The target is a Phage-Barnase-EndoU-ColicinE5/D-RelE like nuclease 3 domain-containing protein from Alphaproteobacteria, possibly represented here by a single domain. Its binding site combines strands, loops and helices, and the binder is an antibody Fv. All structures and binding changes described here come from a computational model that assesses predicted interfaces, not from measurement.

Target sequence: MKNKRKSFRIGPLPAALINRALDTELEVADVWVSKACHQHIADDHPDDYPLIMANLIDILRSPTYAGQDARHGGAFYLVKRVEPGVQNRDFALVVIALEVSQHGTYNVRTAYTIKQQDVDSRRLNGALKVLF

Starting Fv: VH: EVQLQESGPSLVKPSQTLSLTCSVTGDDIETDYWSWIRKFPGNKLEYMGYIDPLGGIFYHPSLKSRISITRDTSKNQYYLQLNSVTTEDTATYYCASYLQLVWGAGTTVTVSS VL: DIVLTQSPATLSVTPGDSVSLSCRASQSVEQLLHWYQQKSHESPRLLIKYAKKRMSGIPSRFSGSGSGTDFTLSINSVETEDFGMYFCQQQQSLLLTFGGGTKLEIK

Co-folded model of the target and the binder:
């Protein structure tokens, strides 16, 4: 049993697509998953963790939806379908800080899976925008 | 800060397997994607593939049937195997960080009888 | 595959000249275009990341411009250490592709 998680980089954020959908002014930069964030996802979402990690690169490079809402102040989130899901949670949601860190990367805050109804509800209330 | 160094044979016979090692210092190989790239005589560069921070793999479609990229996290090394080589695989082979865009010095491999 | 076409193939210049090197992509790579310098028997050296971001330690005489399909590397007042090969690389696709290079040589 290995309980030490390592930090790692993910490829550049698709800033142009996100800016168009969310009316933000993100610069192009890589995404960072800190040791603490990596461990947080593993601890708080243990059933989701393997699925999230297997898809994290794809979610960050080619997400389907982006959003902001009060639950994620100072952040935005990216959403993509992942299959097979866990307990009817067929989408992954990744929360990313809006501001680039002093190291020149966007920091992931957390990631977890959500259900289709959570996606549908956010689409209906305008919190979740399509990126393509 | 990150440094990469290729090692392996400089001469391989046709139909054999080319095997190379990349030793990474100054960074943990679990923090980035680690690539193999080759430069043919005539200066054409070809991206061969990567291994990702979680051990996932991407290969150039034309090499998919005969390439393997693996790693040993305890040694901080990753590896290239290219099966069934021909003289057209003669090239300088580089290891590189996919995101940091840092390259090794390269190692020239000649495929010849 | 995204094809990167560099021009000219060779530039012969005198130190002190200013030059521009072109890289054109067959389809949009947005800003995910990088520039390298490679001298004989050395590893490639990253000069410019994401079309315009000059890397730490790279002299200010180097600059990058462009987005989409047309990109330029500019060197203002070439110095003797600048001679060598320059190539572009795109990162828009997972399958990275590279330009054919421009050789900058002393006249």
């Amino acid at each position: 049993m290995k309980n030490k998680r390592k930090s790692f980089r993910i490829g550049p954020l698709p800033a142009a697509l996100i800016n168009r959908a969310l009316d933000t002014e993100l610069e192009v930069a890589d995404v960072w998953v800190s040791k603490a964030c990596h461990q947080h996802i593993a601890d708080d979402h243990p059933d989701d963790y393997p699925l999230i990690m297997a898809n994290l690169i794809d979610i960050l490079r080619s997400p389907t939806y982006a959003g902001q809402d009060a639950r994620h102040g100072g952040a935005f989130y990216l959403v993509k379908r992942v299959e097979p899901g866990v307990q009817n949670r067929d989408f992954a949601l990744v929360v990313i800080a809006l501001e680039v860190s002093q190291h020149g990367t966007y920091n992931v805050r957390t990631a977890y899976t959500i259900k289709q109804q959570d996606v549908d509800s956010r689409r209906l209330n305008g919190a979740l925008k399509v990126l393509f | 800060e990150v440094q990469l160094q290729e090692s392996g044979p400089s001469l391989v016979k046709p139909s054999q397997t080319l095997s190379l090692t990349c030793s990474v210092t100054g960074d943990d190989i679990e923090t980035d994607y680690w690539s193999w790239i080759r430069k043919f005589p005539g200066n054409k560069l070809e991206y061969m593939g990567y291994i990702d921070p979680l051990g996932g793999i991407f290969y150039h479609p034309s090499l998919k049937s005969r390439i393997s990229i693996t790693r040993d996290t305890s040694k901080n090394q990753y590896y290239l195997q290219l099966n069934s080589v021909t003289t057209e695989d003669t090239a300088t082979y580089y290891c590189a960080s996919y995101l940091q865009l840092v390259w090794g010095a390269g190692t020239t491999v000649t495929v010849s009888s | 595959d995204i094809v990167l076409t560099q021009s000219p193939a060779t530039l012969s210049v005198t130190p002190g000249d200013s030059v521009s090197l072109s890289c054109r992509a067959s389809q949009s790579v947005e800003q995910l275009l990088h520039w390298y310098q490679q001298k004989s028997h050395e590893s490639p050296r990253l000069l410019i990341k994401y079309a315009k971001k000059r890397m730490s330690g790279i002299p200010s005489r180097f600059s990058g411009s462009g987005s989409g399909t047309d990109f330029t590397l500019s060197i203002n007042s070439v110095e003797t250490e600048d001679f060598g090969m320059y190539f572009c690389q795109q990162q828009q696709s997972l399958l990275l592709t590279f330009g054919g290079g421009t050789k900058l040589e002393i006249k």

Numbering runs sequentially along each chain, and antibody residues are marked heavy or light. The starting heavy chain faces target Lys6 and the strand from Phe8 to Gly11, along with Met53, Ile57 and Arg61. The light chain meets target Pro12, Val28, Asp30 and Arg61. Each mutant is compared with the parent sequence, the best design up to that point.

## Mutant 1

Heavy Leu54Glu is predicted to weaken binding sharply. In the parent, this CDR-H2 leucine rests against target Met53, whereas the mutant has no reliable placement on the target. A carboxylate probably suits this nonpolar surface poorly.

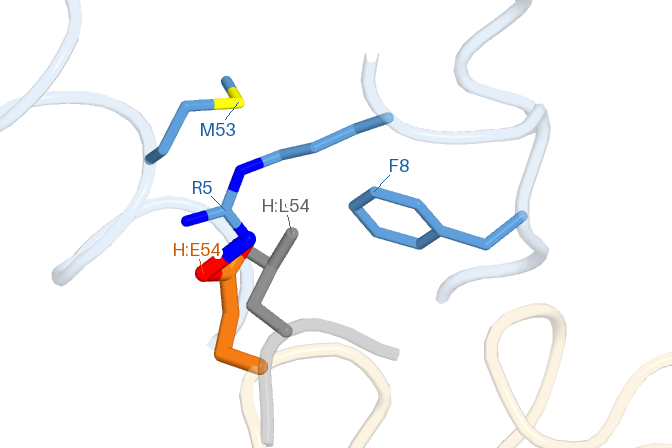
Heavy Leu54Glu near target Arg5, Phe8 and Met53, with the old side chain gray, the new one orange and target residues blue. The close-ups each come from a single predicted structure, whose polar contacts are dashed; the description keeps to bonds found in a majority of the models.

## Mutant 2

With heavy Thr31Asp + light Leu94Glu, computed binding goes down steeply. Heavy Thr31 in CDR-H1 originally forms a main-chain hydrogen bond with target Arg9, and light Leu94 in CDR-L3 lies against target Arg61. Although both acids are introduced near arginines, the model finds no convincing complex, and neither change can be singled out.

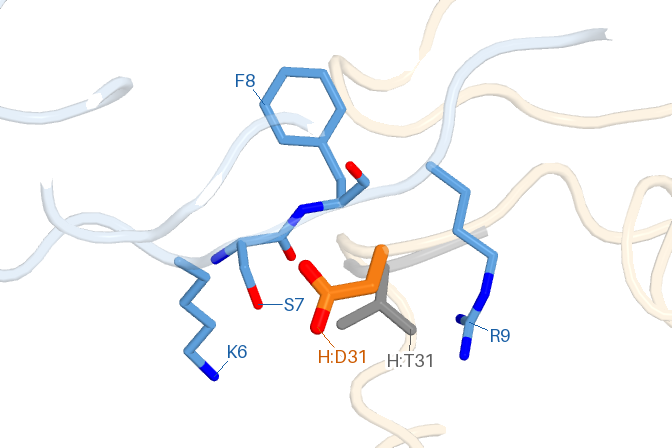
Heavy Thr31Asp, overlaid on the parent pose, with target Lys6, Ser7, Phe8 and Arg9.

## Mutant 3

The light Tyr50Glu mutant is predicted to bind far more weakly. This CDR-L2 tyrosine covers target Pro12 and Val28 and hydrogen bonds to target Asp30. Glutamate removes the ring and brings negative charge toward that aspartate, which may explain why the pose becomes uncertain.

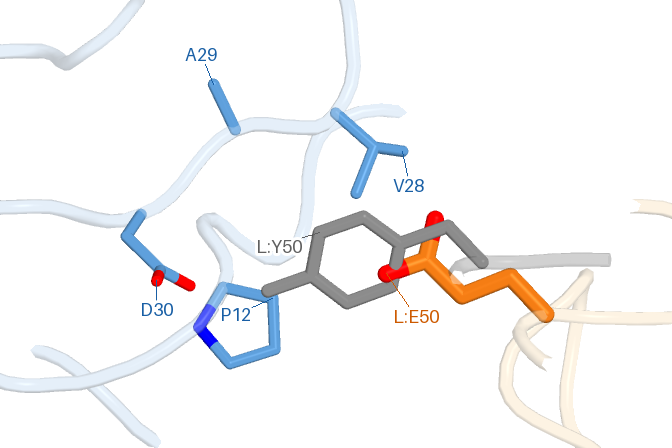
Light Tyr50Glu with target Pro12, Val28, Ala29 and Asp30.

## Mutant 4

Heavy Leu54Arg + light Leu32Ile is predicted to diminish binding greatly. The original leucines contact target Met53 and, from CDR-L1, target Pro12, respectively; the mutant's pose is unresolved. Together with mutant 1, this suggests that heavy position 54 disfavors either charge, although the altered branching at light position 32 could also contribute.

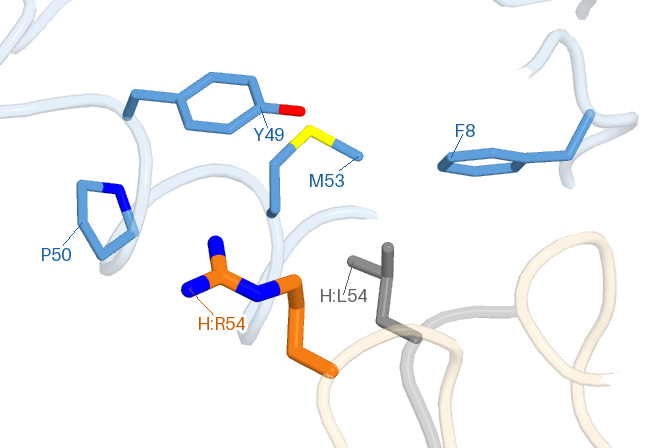
Heavy Leu54Arg with target Phe8, Tyr49, Pro50 and Met53.

## Mutant 5

Computed binding goes down with heavy Asp32Tyr. The CDR-H1 aspartate only grazes target Arg9, yet its replacement leaves no dependable binding geometry. So marginal a contact explains little, but a bulky ring may crowd the loop.

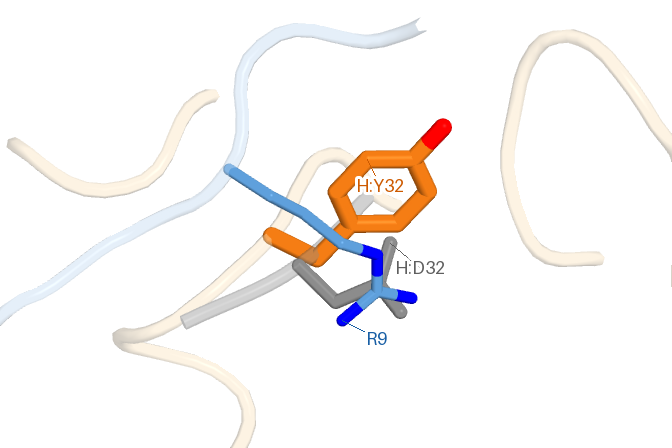
Heavy Asp32Tyr beside target Arg9.

## Mutant 6

Light Leu94Tyr is predicted to strengthen binding. Tyrosine keeps the leucine's packing against target Arg61 and adds a hydrogen bond to target Asp58, so a ring with a polar tip seems to suit this charged helical surface. Elsewhere, heavy Tyr33 gains a hydrogen bond to the target Gly11 backbone, while heavy Tyr98 loses its bond to Arg61. The mutant becomes the parent sequence.

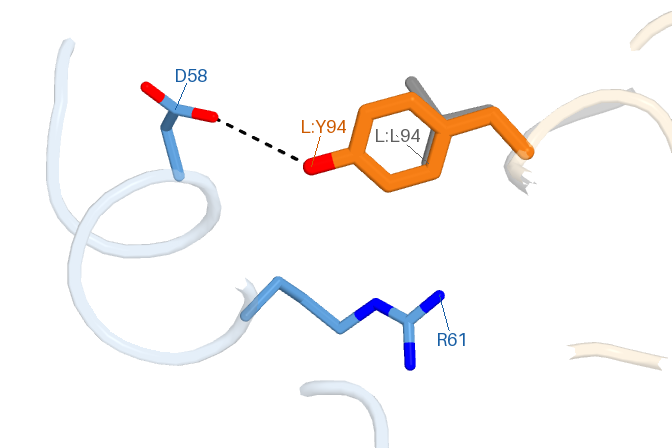
Light Leu94Tyr with target Asp58 and Arg61.

## Mutant 7

For heavy Asp27Gln + light Gln92Asp, computed binding goes down markedly. In the parent, heavy Asp27 in CDR-H1 forms a salt bridge with target Arg9, and light Gln92 in CDR-L3 makes a backbone hydrogen bond with target Arg61. The mutant cannot be positioned with confidence. Glutamine cannot preserve the salt bridge, but the effects of the changes are not separable.

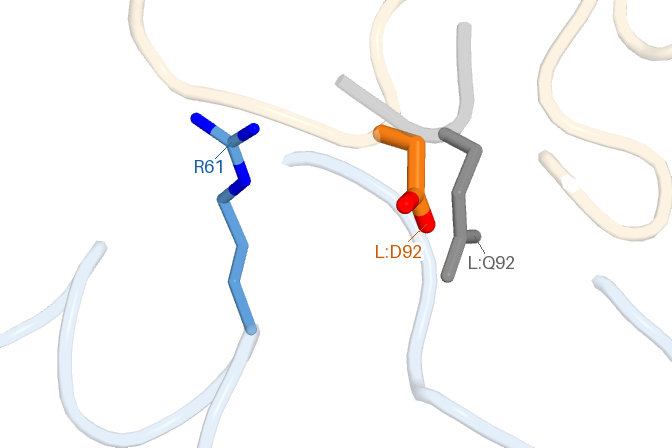
Light Gln92Asp beside target Arg61.

## Mutant 8

Heavy Pro53Asp + light Leu32Trp is predicted to weaken binding severely. Heavy Pro53 in CDR-H2 normally sits against target Phe8, and light Leu32 against target Pro12. No trustworthy pose emerges for the mutant. Charge beside the phenylalanine, excess bulk beside the target proline, or both could be responsible.

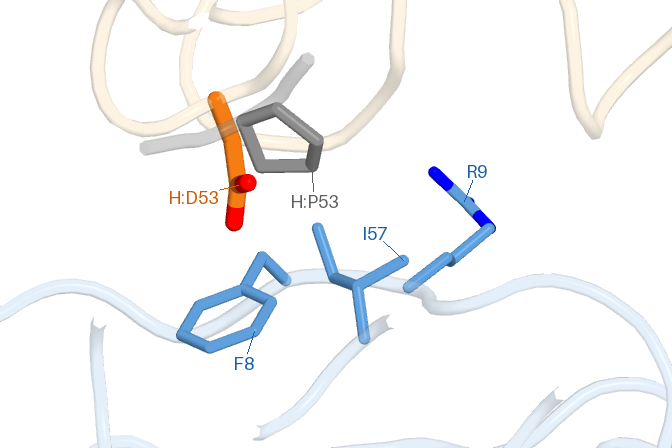
Heavy Pro53Asp, overlaid on the parent pose, with target Phe8, Arg9 and Ile57.

## Mutant 9

The combination light Gln31Ala + light Tyr94Arg is predicted to bind much more weakly. Light Gln31 in CDR-L1 contacts target Val28, while light Tyr94 engages target Asp58 and Arg61; the mutant's placement is indeterminate. Alanine offers less packing surface and the new arginine may repel Arg61, so either change could matter.

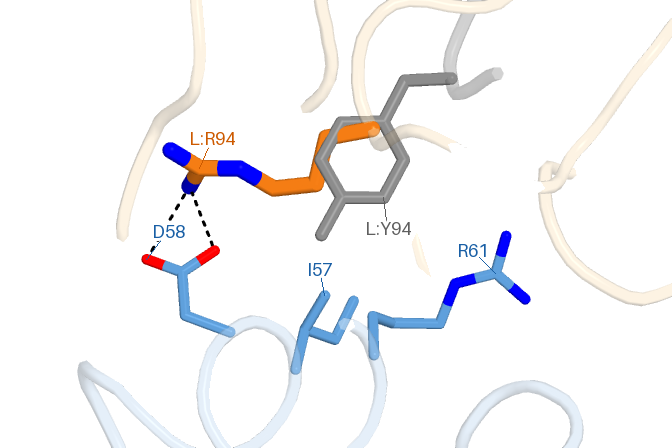
Light Tyr94Arg with target Ile57, Asp58 and Arg61.

## Mutant 10

Heavy Asp32Asn + heavy Leu101Glu is predicted to boost binding. Neither original residue holds a persistent target contact in this parent. Heavy Glu101 in CDR-H3 now forms a salt bridge with target Arg9, despite lying near the like-charged target Asp30, and heavy Asn32 just brushes Arg9.

Heavy Asp27 gives up its own bridge to Arg9, while heavy Tyr98 packs against that arginine and heavy Thr31 against target Ser7. Heavy Tyr33 shifts its hydrogen bond from the target Gly11 backbone to that of Ile10 and leaves target Ile57. The new charge pairing plausibly helps, but is not tested alone. Both changes are carried forward.

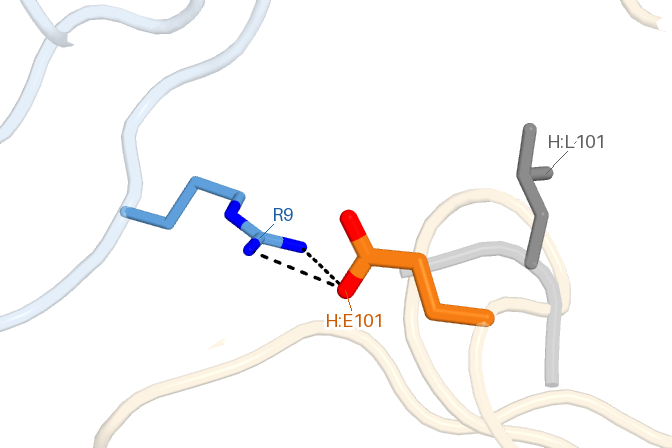
Heavy Leu101Glu beside target Arg9.

## Mutant 11

Computed binding goes up with heavy Trp34Arg + light Gln92Leu. Heavy position 34 in CDR-H1 has no consistent target contact before or after, and light position 92 trades its backbone hydrogen bond with target Arg61 for a glancing contact. Heavy Leu54 regains packing against target Met53, while heavy Glu30 and Tyr98 lose packing against target Lys6 and Asp30, respectively. These contacts do not clearly explain the gain. Both changes enter the parent sequence.

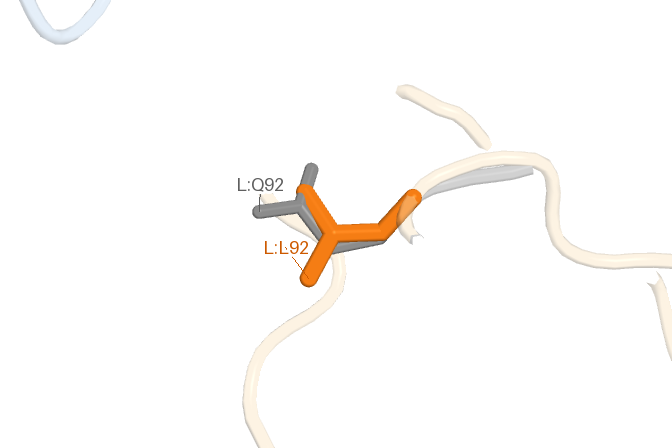
Light Gln92Leu, with no target residue near enough to be drawn.

## Mutant 12

Heavy Thr31Ser leaves computed binding essentially unchanged. Serine retains the main-chain bond to target Arg9 and replaces packing against target Ser7 with a hydrogen bond to its backbone. Heavy Tyr98 regains contact with target Asp30, but light Ser93 and Tyr94 lose hydrogen bonds to target Arg61 and Asp58, respectively. Gains and losses appear to balance, and the parent is retained.

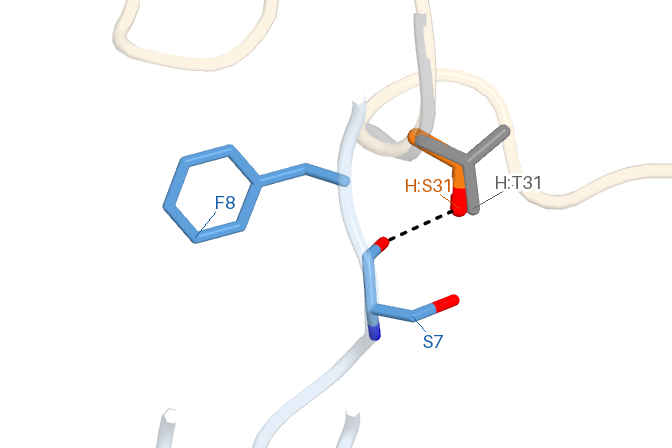
Heavy Thr31Ser with target Ser7 and Phe8.

## Mutant 13

Heavy Asp28Trp + light Tyr94Asp is predicted to bind about as tightly as the parent. At heavy position 28 in CDR-H1, tryptophan still lies against target Lys6 but forfeits the salt bridge. Light Asp94 forms a salt bridge with target Arg61 in place of the tyrosine's packing and its bond to target Asp58. Heavy Glu30 recovers contact with Lys6, and light Ser93 loses its backbone bond with Arg61.

An acid can therefore be accommodated at light position 94 in this background, although opposing effects may cancel. Neither change is kept.

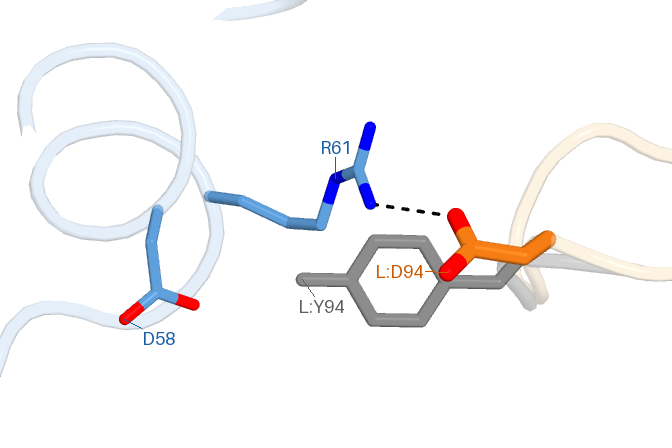
Light Tyr94Asp with target Asp58 and Arg61.

## Mutant 14

With heavy Thr31Ser + heavy Gln100Pro, the Fv is predicted to bind more tightly. Heavy Ser31 makes the same bonds as in mutant 12, and the accompanying contact shifts recur, with heavy Tyr33 now also packing against target Arg9. Heavy position 100 in CDR-H3 has no lasting target contact as either residue.

Because the serine alone is neutral in the same parent, the gain points to the proline, by itself or together with the serine. It may restrict CDR-H3 to a favorable shape, though the contacts do not establish this. Both changes are kept.

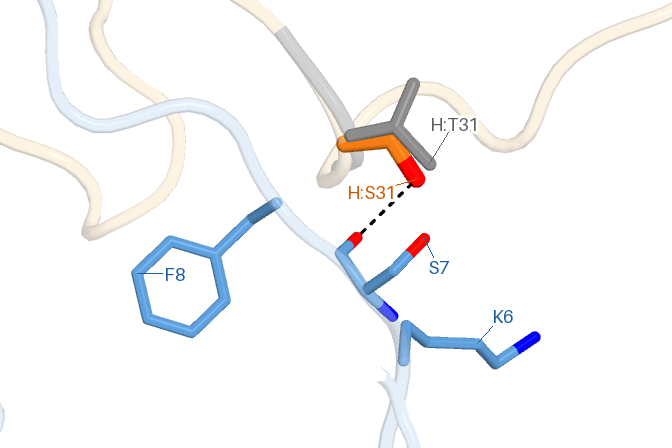
Heavy Thr31Ser with target Lys6, Ser7 and Phe8.

## Final design and target preferences

Mutant 14 is the best design overall and is predicted to bind far more tightly than the starting Fv, with a confidently modelled interface. It carries heavy Thr31Ser + Asp32Asn + Trp34Arg + Gln100Pro + Leu101Glu and light Gln92Leu + Leu94Tyr.

Final Fv: VH: EVQLQESGPSLVKPSQTLSLTCSVTGDDIESNYRSWIRKFPGNKLEYMGYIDPLGGIFYHPSLKSRISITRDTSKNQYYLQLNSVTTEDTATYYCASYLPEVWGAGTTVTVSS VL: DIVLTQSPATLSVTPGDSVSLSCRASQSVEQLLHWYQQKSHESPRLLIKYAKKRMSGIPSRFSGSGSGTDFTLSINSVETEDFGMYFCQQQLSYLLTFGGGTKLEIK

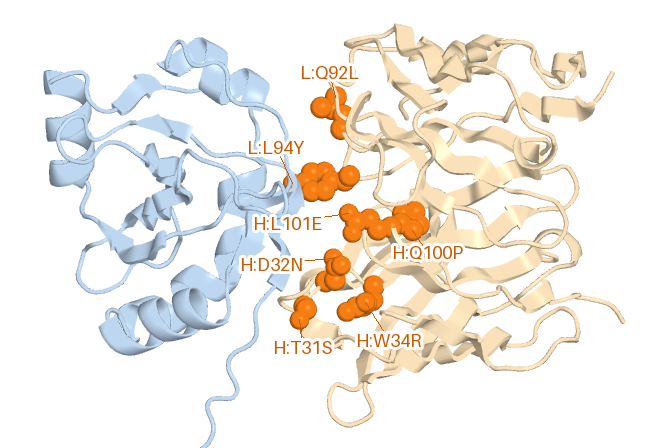
The final complex, with the target pale blue, the binder pale orange and side chains that differ from the start shown as orange spheres.

The predictions favor a heavy chain that follows the target strand and surrounds Arg9. A small hydroxyl residue at heavy position 31 accommodates the main-chain pairing, while heavy Asn32 hydrogen bonds to Arg9, heavy Tyr33 and Tyr98 pack against it, and heavy Glu101 supplies the opposite charge. Proline is favored at heavy position 100, at least alongside heavy Ser31. Heavy Asp28 pairs with target Lys6 but may be replaceable.

Nonpolar side chains at heavy positions 53 and 54 suit the patch formed by target Phe8, Met53 and Ile57. Light Leu32 fits against target Pro12, and light Tyr50 provides a ring for Pro12 and Val28 and a hydroxyl for Asp30, which also pairs with light Lys49. At light position 94, the predictions favor tyrosine over leucine beside target Arg61, with aspartate a possible alternative.

The clearest changes to avoid are glutamate at heavy position 54 or light position 50 and tyrosine at heavy position 32. Aspartate at heavy position 31 or 53 or light position 92, arginine at heavy position 54 or light position 94, and replacement of light Leu32 are also suspect, although that evidence comes only from paired changes.